The target is the bacterial phosphate-specific transport system accessory protein PhoU: MREYYHSELDEVVHQLVTMSDSVQIAVRDATTALLDANVSVAERVIAGDLRIDAMHDELEQRCFTLLARQAPVAGELRTIVAATQVVADIGRTGDLAKHIAEIARMRYPDHAVPEPLVDSFRRMSDVAQEMVGKAGRTLLDRNLEEAHELVDDDDEMDNLRSSQFRQIVSEEWSHGVDKAVEKAVDAALLGRYYERIADHAVAMGRRIIYIITGEAPEGDDWPTT

The starting design is a 63-residue minibinder: MSKKEKKKLRKKLKKEDKVLLRYLFDFVIEALRDYYKGKISYEEMKRRIKIAGDIAQAGENKL

A model of the two together, with the target as the first chain:
Amino acid sequence: MREYYHSELDEVVHQLVTMSDSVQIAVRDATTALLDANVSVAERVIAGDLRIDAMHDELEQRCFTLLARQAPVAGELRTIVAATQVVADIGRTGDLAKHIAEIARMRYPDHAVPEPLVDSFRRMSDVAQEMVGKAGRTLLDRNLEEAHELVDDDDEMDNLRSSQFRQIVSEEWSHGVDKAVEKAVDAALLGRYYERIADHAVAMGRRIIYIITGEAPEGDDWPTT
Amino acid sequence: MSKKEKKKLRKKLKKEDKVLLRYLFDFVIEALRDYYKGKISYEEMKRRIKIAGDIAQAGENKL
Repeated sequence: MREYYHSELDEVVHQLVTMSDSVQIAVRDATTALLDANVSVAERVIAGDLRIDAMHDELEQRCFTLLARQAPVAGELRTIVAATQVVADIGRTGDLAKHIAEIARMRYPDHAVPEPLVDSFRRMSDVAQEMVGKAGRTLLDRNLEEAHELVDDDDEMDNLRSSQFRQIVSEEWSHGVDKAVEKAVDAALLGRYYERIADHAVAMGRRIIYIITGEAPEGDDWPTT
Repeated sequence: MSKKEKKKLRKKLKKEDKVLLRYLFDFVIEALRDYYKGKISYEEMKRRIKIAGDIAQAGENKL
């Protein structure tokens, strides 16, 4: 009975890592579609979200079933609760990758990202992908130090967002006509999507710390539920 | 102040800076759209964008 329960928990963790890998690829491919103005890649990312949604629903249902079957002990309860929250974080990241690809498709055959901002968006994507990948690996390894690094090491995305803001407000940027205004608005929205992807990866890190230590993110010994 | 307490304070300050930056992004977007719609002049748009830039730089100098 207890061995079956642990086997099911281990399977949930492996499926979460698989879903995380799929979402990381979706972020990469959405960025390729965005920067290359490639509608075929954009359509693949958008269509591929159906499989990510199916993974989300299956995992959410499995977590709920495990919670309902038996009175889990404290460590198992932490794992199941954190797993449901991680499923949501990964699902939101998939939605954000889809939104990026939808902007690329909407602007096709034009590039949604103006050339002065291409390098910054490429770096935002690299940072977001690295954080998502690290969150998945840390979930599998259950390594406390790696989880803390993920939570504490988010300054690069913040710096990239600040740099993007300075580029958008620069006089060289604002010499634009109506099309430049549209591109500036698009760039701000896209930057927010990459920022939110990074925020979800940090949230996953907090869930992993909770699994390992039993400490609530707010520092209370009490369970938050 | 312990290392844990210093870490919590630093996180709070960084969170407040992110919120400010989001507000400044929205302010700039509004100025751009108002210019596009003909509600303000090009010079007024530039003035508003410069204000947002100056506020953002003041926050960075504090950090």

The site on PhoU is mostly helical. Its nonpolar stretch includes Phe165, Val169, Val181, Val185 and Ala188, and is bordered by charged residues such as Asp155, Asp178, Arg192, Glu195 and Asp199. The binder lays its first helix along this surface, with support from its second. All the gains, losses and ties described here, like the structures behind them, are computed rather than measured. Each round alters the parent sequence, meaning the best design up to that point.

Round 1 makes the change D17F in the binder's first helix, where Asp17 has no lasting contact with the target. The variant scores far above the starting design and becomes the parent sequence. Phe17 only grazes target Ser162. Elsewhere, binder Lys7 loses its salt bridge to target Asp152, and binder Lys11 is no longer near the like-charged target Arg206. Relief of that repulsion may help, but the contacts do not readily explain so large a gain.

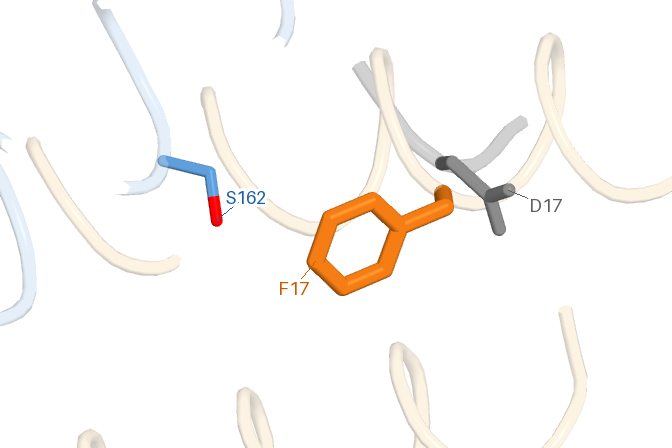
D17F beside target Ser162, with the old side chain in gray, the new one in orange and the target's residues in blue. Only one of the repeated predictions is pictured each time, with dashes for its possible hydrogen bonds; some don't hold up in repeat predictions, and the text doesn't count them.

Round 2 tries L21F/L24S. Both leucines rest against target Phe165, and Leu21 also meets target Arg161. The pair is predicted to diminish binding sharply and is dropped. The variant cannot be placed reliably on PhoU, so its contacts are unknown. Crowding from the larger ring or the loss of nonpolar surface with serine could each be responsible.

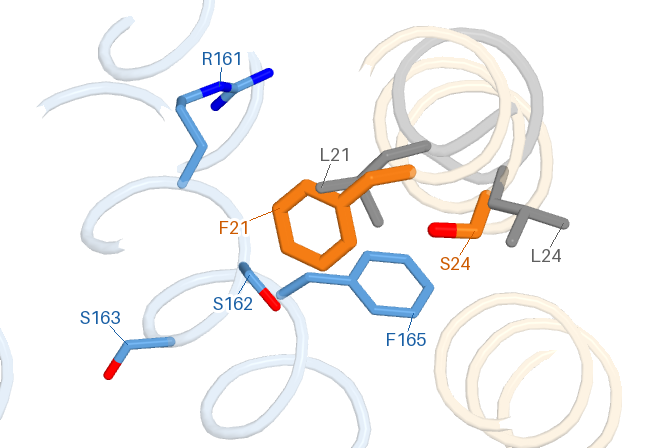
L21F/L24S laid onto the parent's pose, with target Arg161, Ser162, Ser163 and Phe165.

In round 3, L24V shortens one of those leucines beside target Phe165. The modelled interaction gets weaker, and the parent sequence stands. Val24 still reaches the ring, and binder Arg33 picks up a contact with target Val185. Valine branches close to the backbone, which may suit both the helix and the fit against Phe165 less well.

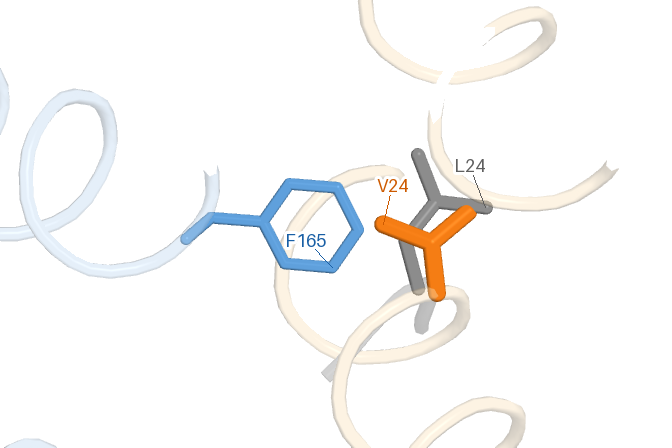
L24V next to target Phe165.

Round 4 introduces L24I/K46H, replacing the same Phe165 partner along with a second-helix lysine that forms a salt bridge to target Glu171. This is a much poorer predicted binder and is set aside. No dependable pose emerges. Either isoleucine's shape or the removal of the lysine's charge might be costly, and this round cannot separate them.

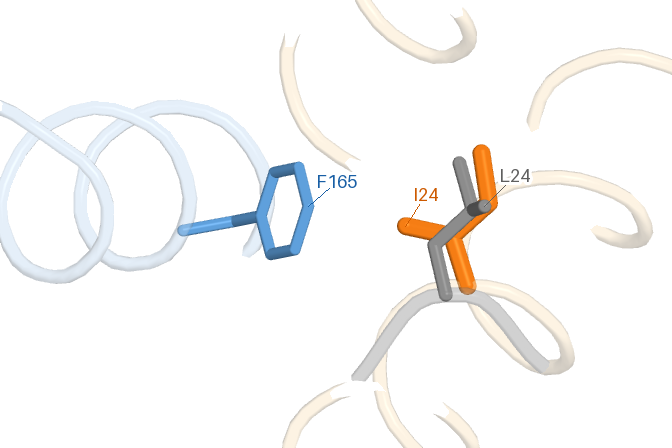
The L24I change of L24I/K46H, with target Phe165.

Round 5 tests R22W. Binder Arg22 pairs with target Glu195, but also lies against the positively charged target Arg192. The variant scores below the parent sequence, so arginine stays. Trp22 keeps the contact with Arg192 but cannot form the salt bridge, and binder Lys18 stops packing against target Asp158. These losses seem to outweigh any relief from separating two positive charges.

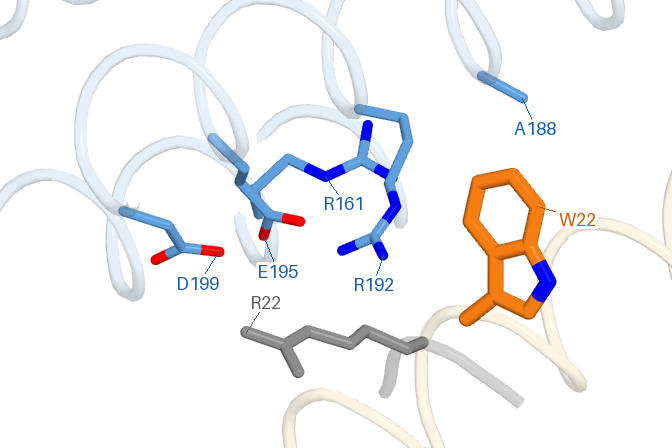
R22W among target Arg161, Ala188, Arg192, Glu195 and Asp199.

In round 6, K14N replaces a first-helix lysine that is salt-bridged to target Asp155. Predicted binding is essentially unchanged, and the parent sequence is retained. Asn14 finds no regular partner on the target, suggesting that the bridge contributes little, as is common for charge pairs exposed to water.

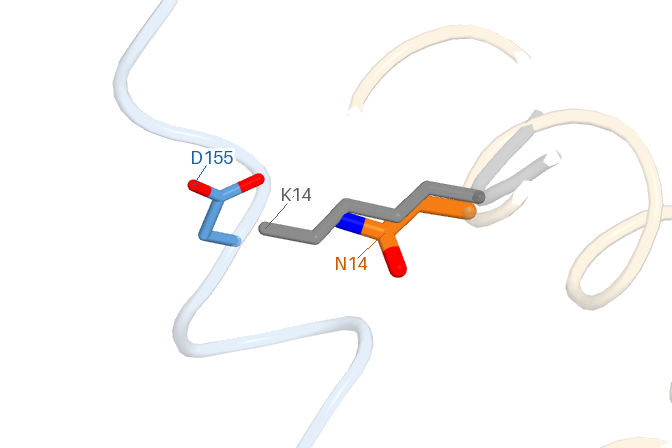
K14N beside target Asp155.

Round 7 moves to the second helix with G53M, where Gly53 just brushes target Phe165. The variant is predicted to bind far more weakly and is discarded. Met53 reaches target Val169, while binder Lys7 regains its bridge to target Asp152 and binder Lys11 again nears target Arg206. A long side chain may keep the helices from settling closely on PhoU, so a new contact need not be a benefit.

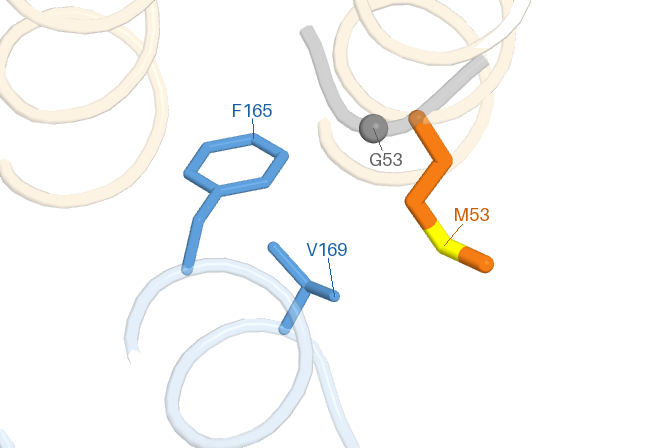
G53M with target Phe165 and Val169.

Round 8 applies Y36L/Q57E, one change in each helix. In the current parent, neither Tyr36 nor Gln57 holds a consistent contact with PhoU. The modelled interaction gets stronger, and both changes are carried forward. Leu36 nestles against target Asp178, Val181 and Glu182, whereas Glu57 finds no steady partner. Binder Tyr35 gains a hydrogen bond to target Asp178, and binder Ile29 and Arg33 meet target Leu189 and Val185, respectively, although the bridge from binder Lys46 to target Glu171 is lost. A closer fit around Leu36 is a plausible cause, but neither change is tested alone.

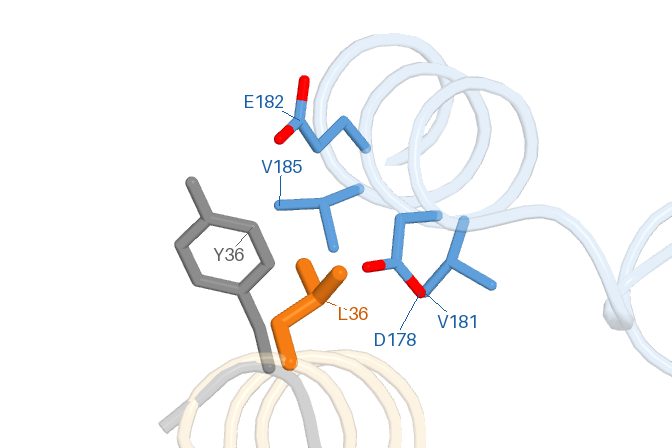
The Y36L change of Y36L/Q57E, with target Asp178, Val181, Glu182 and Val185.

In round 9, I49L alters a second-helix residue that leans on target Val169. The variant is a better predicted binder and takes over as the parent sequence. Leu49 keeps that contact, and binder Val28 now touches Val169 too. Binder Asp26 forms a salt bridge with target Arg192, which no longer sits against binder Arg22. Moving the side chain's branch point may let the binder settle in a way that improves both packing and charge pairing.

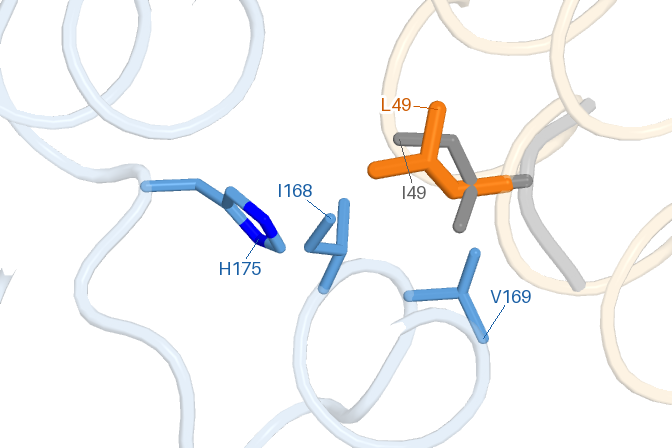
I49L near target Ile168, Val169 and His175.

Round 10 makes the opposite swap in the first helix, L24I, at a leucine that contacts target Phe165. It scores far below the parent sequence and is not kept. Ile24 still meets the ring, while binder Glu60 loses its hydrogen bond to target Ser162. These modest differences hardly account for the size of the drop, but together with L24V they suggest that position 24 tolerates branching near the backbone poorly.

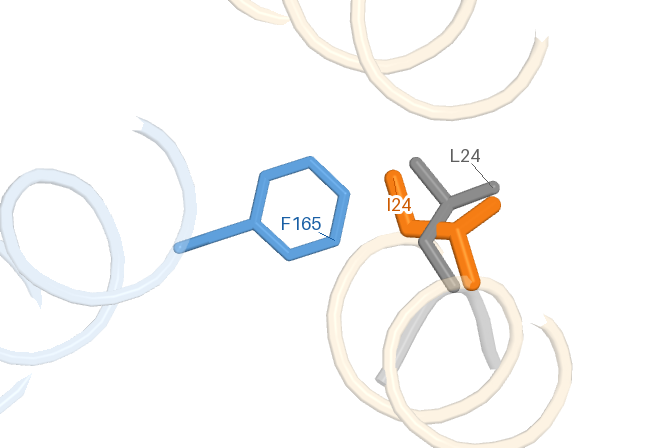
L24I against target Phe165.

Round 11 examines D26I, replacing the aspartate now paired with target Arg192. The modelled interaction becomes much weaker, so Asp26 remains. The binder shifts on the target, bringing Ile26 against target Val181. The salt bridge is gone, as are the hydrogen bonds from binder Tyr35 to target Asp178 and from binder Glu60 to target Ser162. The aspartate may help hold the helix in register, or the new nonpolar side chain may draw it out of place.

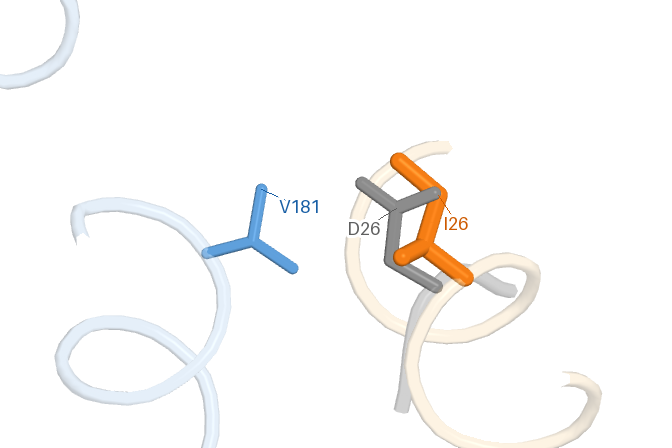
D26I with target Val181, the parent binder laid onto the variant's pose.

In round 12, K15A trims a first-helix lysine that skims the target's loop residues Asp220 and Asp221. The variant scores about level with the parent sequence, which stays in place. Ala15 makes no persistent contact, so the lysine's glancing approach probably adds little.

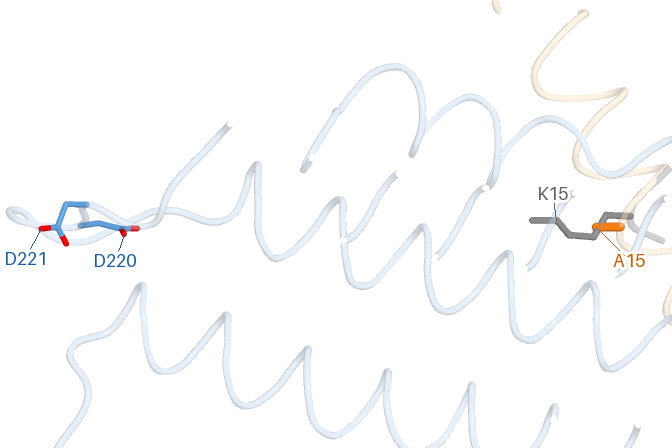
K15A near target Asp220 and Asp221.

Round 13 tries L21E/F25K. Binder Leu21 lies against target Ser162 and Phe165, and binder Phe25 against target Arg161, Phe165 and Ala188. The variant is predicted to bind much more weakly and is rejected. Its position on PhoU is too uncertain to assign contacts. Burying charges against a largely nonpolar patch is probably costly, though the share of each change is unknown.

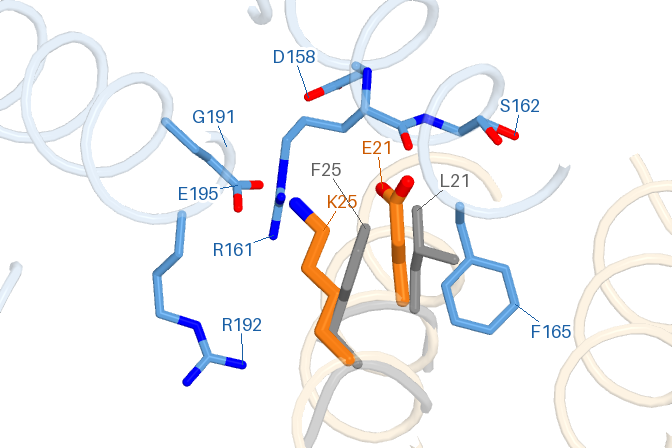
L21E/F25K laid onto the parent's pose, with target residues including Arg161, Ser162, Phe165 and Arg192.

Round 14 uses F25L to replace the ring that spans target Arg161, Phe165 and Ala188. The change is predicted to diminish binding, and Phe25 is retained. Leu25 still touches Phe165 and Ala188 but no longer reaches Arg161. Nonpolar character alone appears insufficient here, with the broader aromatic ring filling the space better.

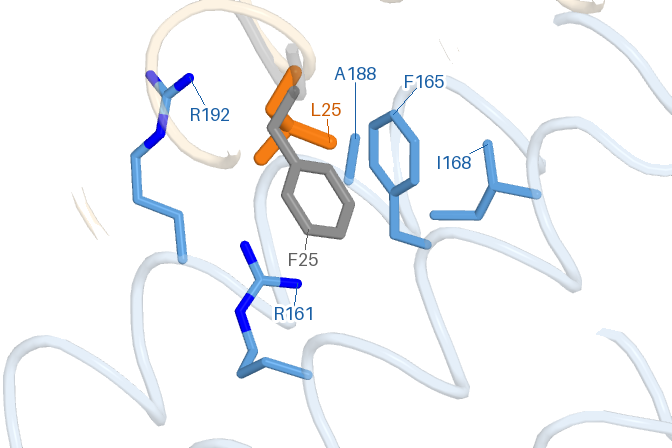
F25L among target Arg161, Phe165, Ile168, Ala188 and Arg192.

Round 15 introduces L36I/L49I. Binder Leu36 contacts target Asp178, Val181 and Glu182, and binder Leu49 contacts target Val169. The variant is a poorer predicted binder and is not adopted. Ile36 loses touch with Asp178, while Ile49 stays on Val169. The contacts gained in round 9 disappear, and binder Arg22 returns to the side of target Arg192. This reversal suggests that position 49 explains at least part of the loss, though Ile36 may also contribute.

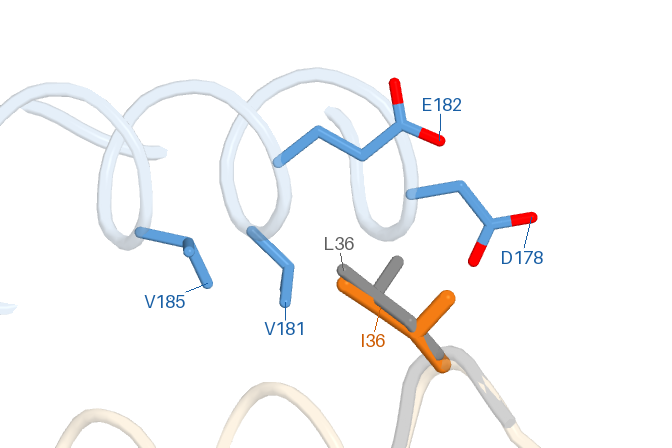
The L36I change of L36I/L49I, with target Asp178, Val181, Glu182 and Val185.

The best design overall is the round 9 variant, D17F/Y36L/I49L/Q57E, which has a confidently modelled interface and is predicted to bind far more tightly than the starting design: MSKKEKKKLRKKLKKEFKVLLRYLFDFVIEALRDYLKGKISYEEMKRRLKIAGDIAEAGENKL

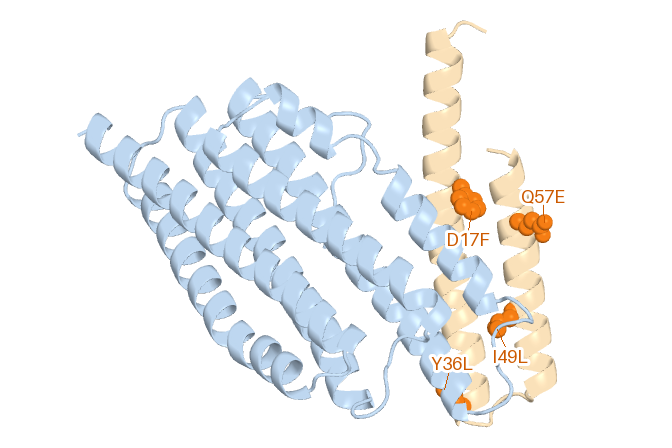
The whole final complex, with PhoU in pale blue, the binder in pale orange and the side chains that differ from the start as orange spheres.

The predictions favor a binder that covers PhoU's nonpolar stretch with closely fitting side chains. Around target Phe165, that means leucine at binder position 24, an aromatic ring at 25, probably leucine at 21, and the very small glycine at 53. Leucine is also preferred at 49, against target Val169, and appears to suit 36, against target Val181, although that position is only changed in pairs. Phenylalanine is strongly favored over aspartate at 17, for reasons the contacts leave unclear.

At the charged border, the predictions favor binder Arg22 facing target Glu195 and Asp199, and binder Asp26 facing target Arg192, while binder Lys14 and Lys15 can each be replaced with little effect. The changes to avoid are valine or isoleucine at 24, bulk at 53, nonpolar replacements at 22 or 26, and charges placed together at 21 and 25.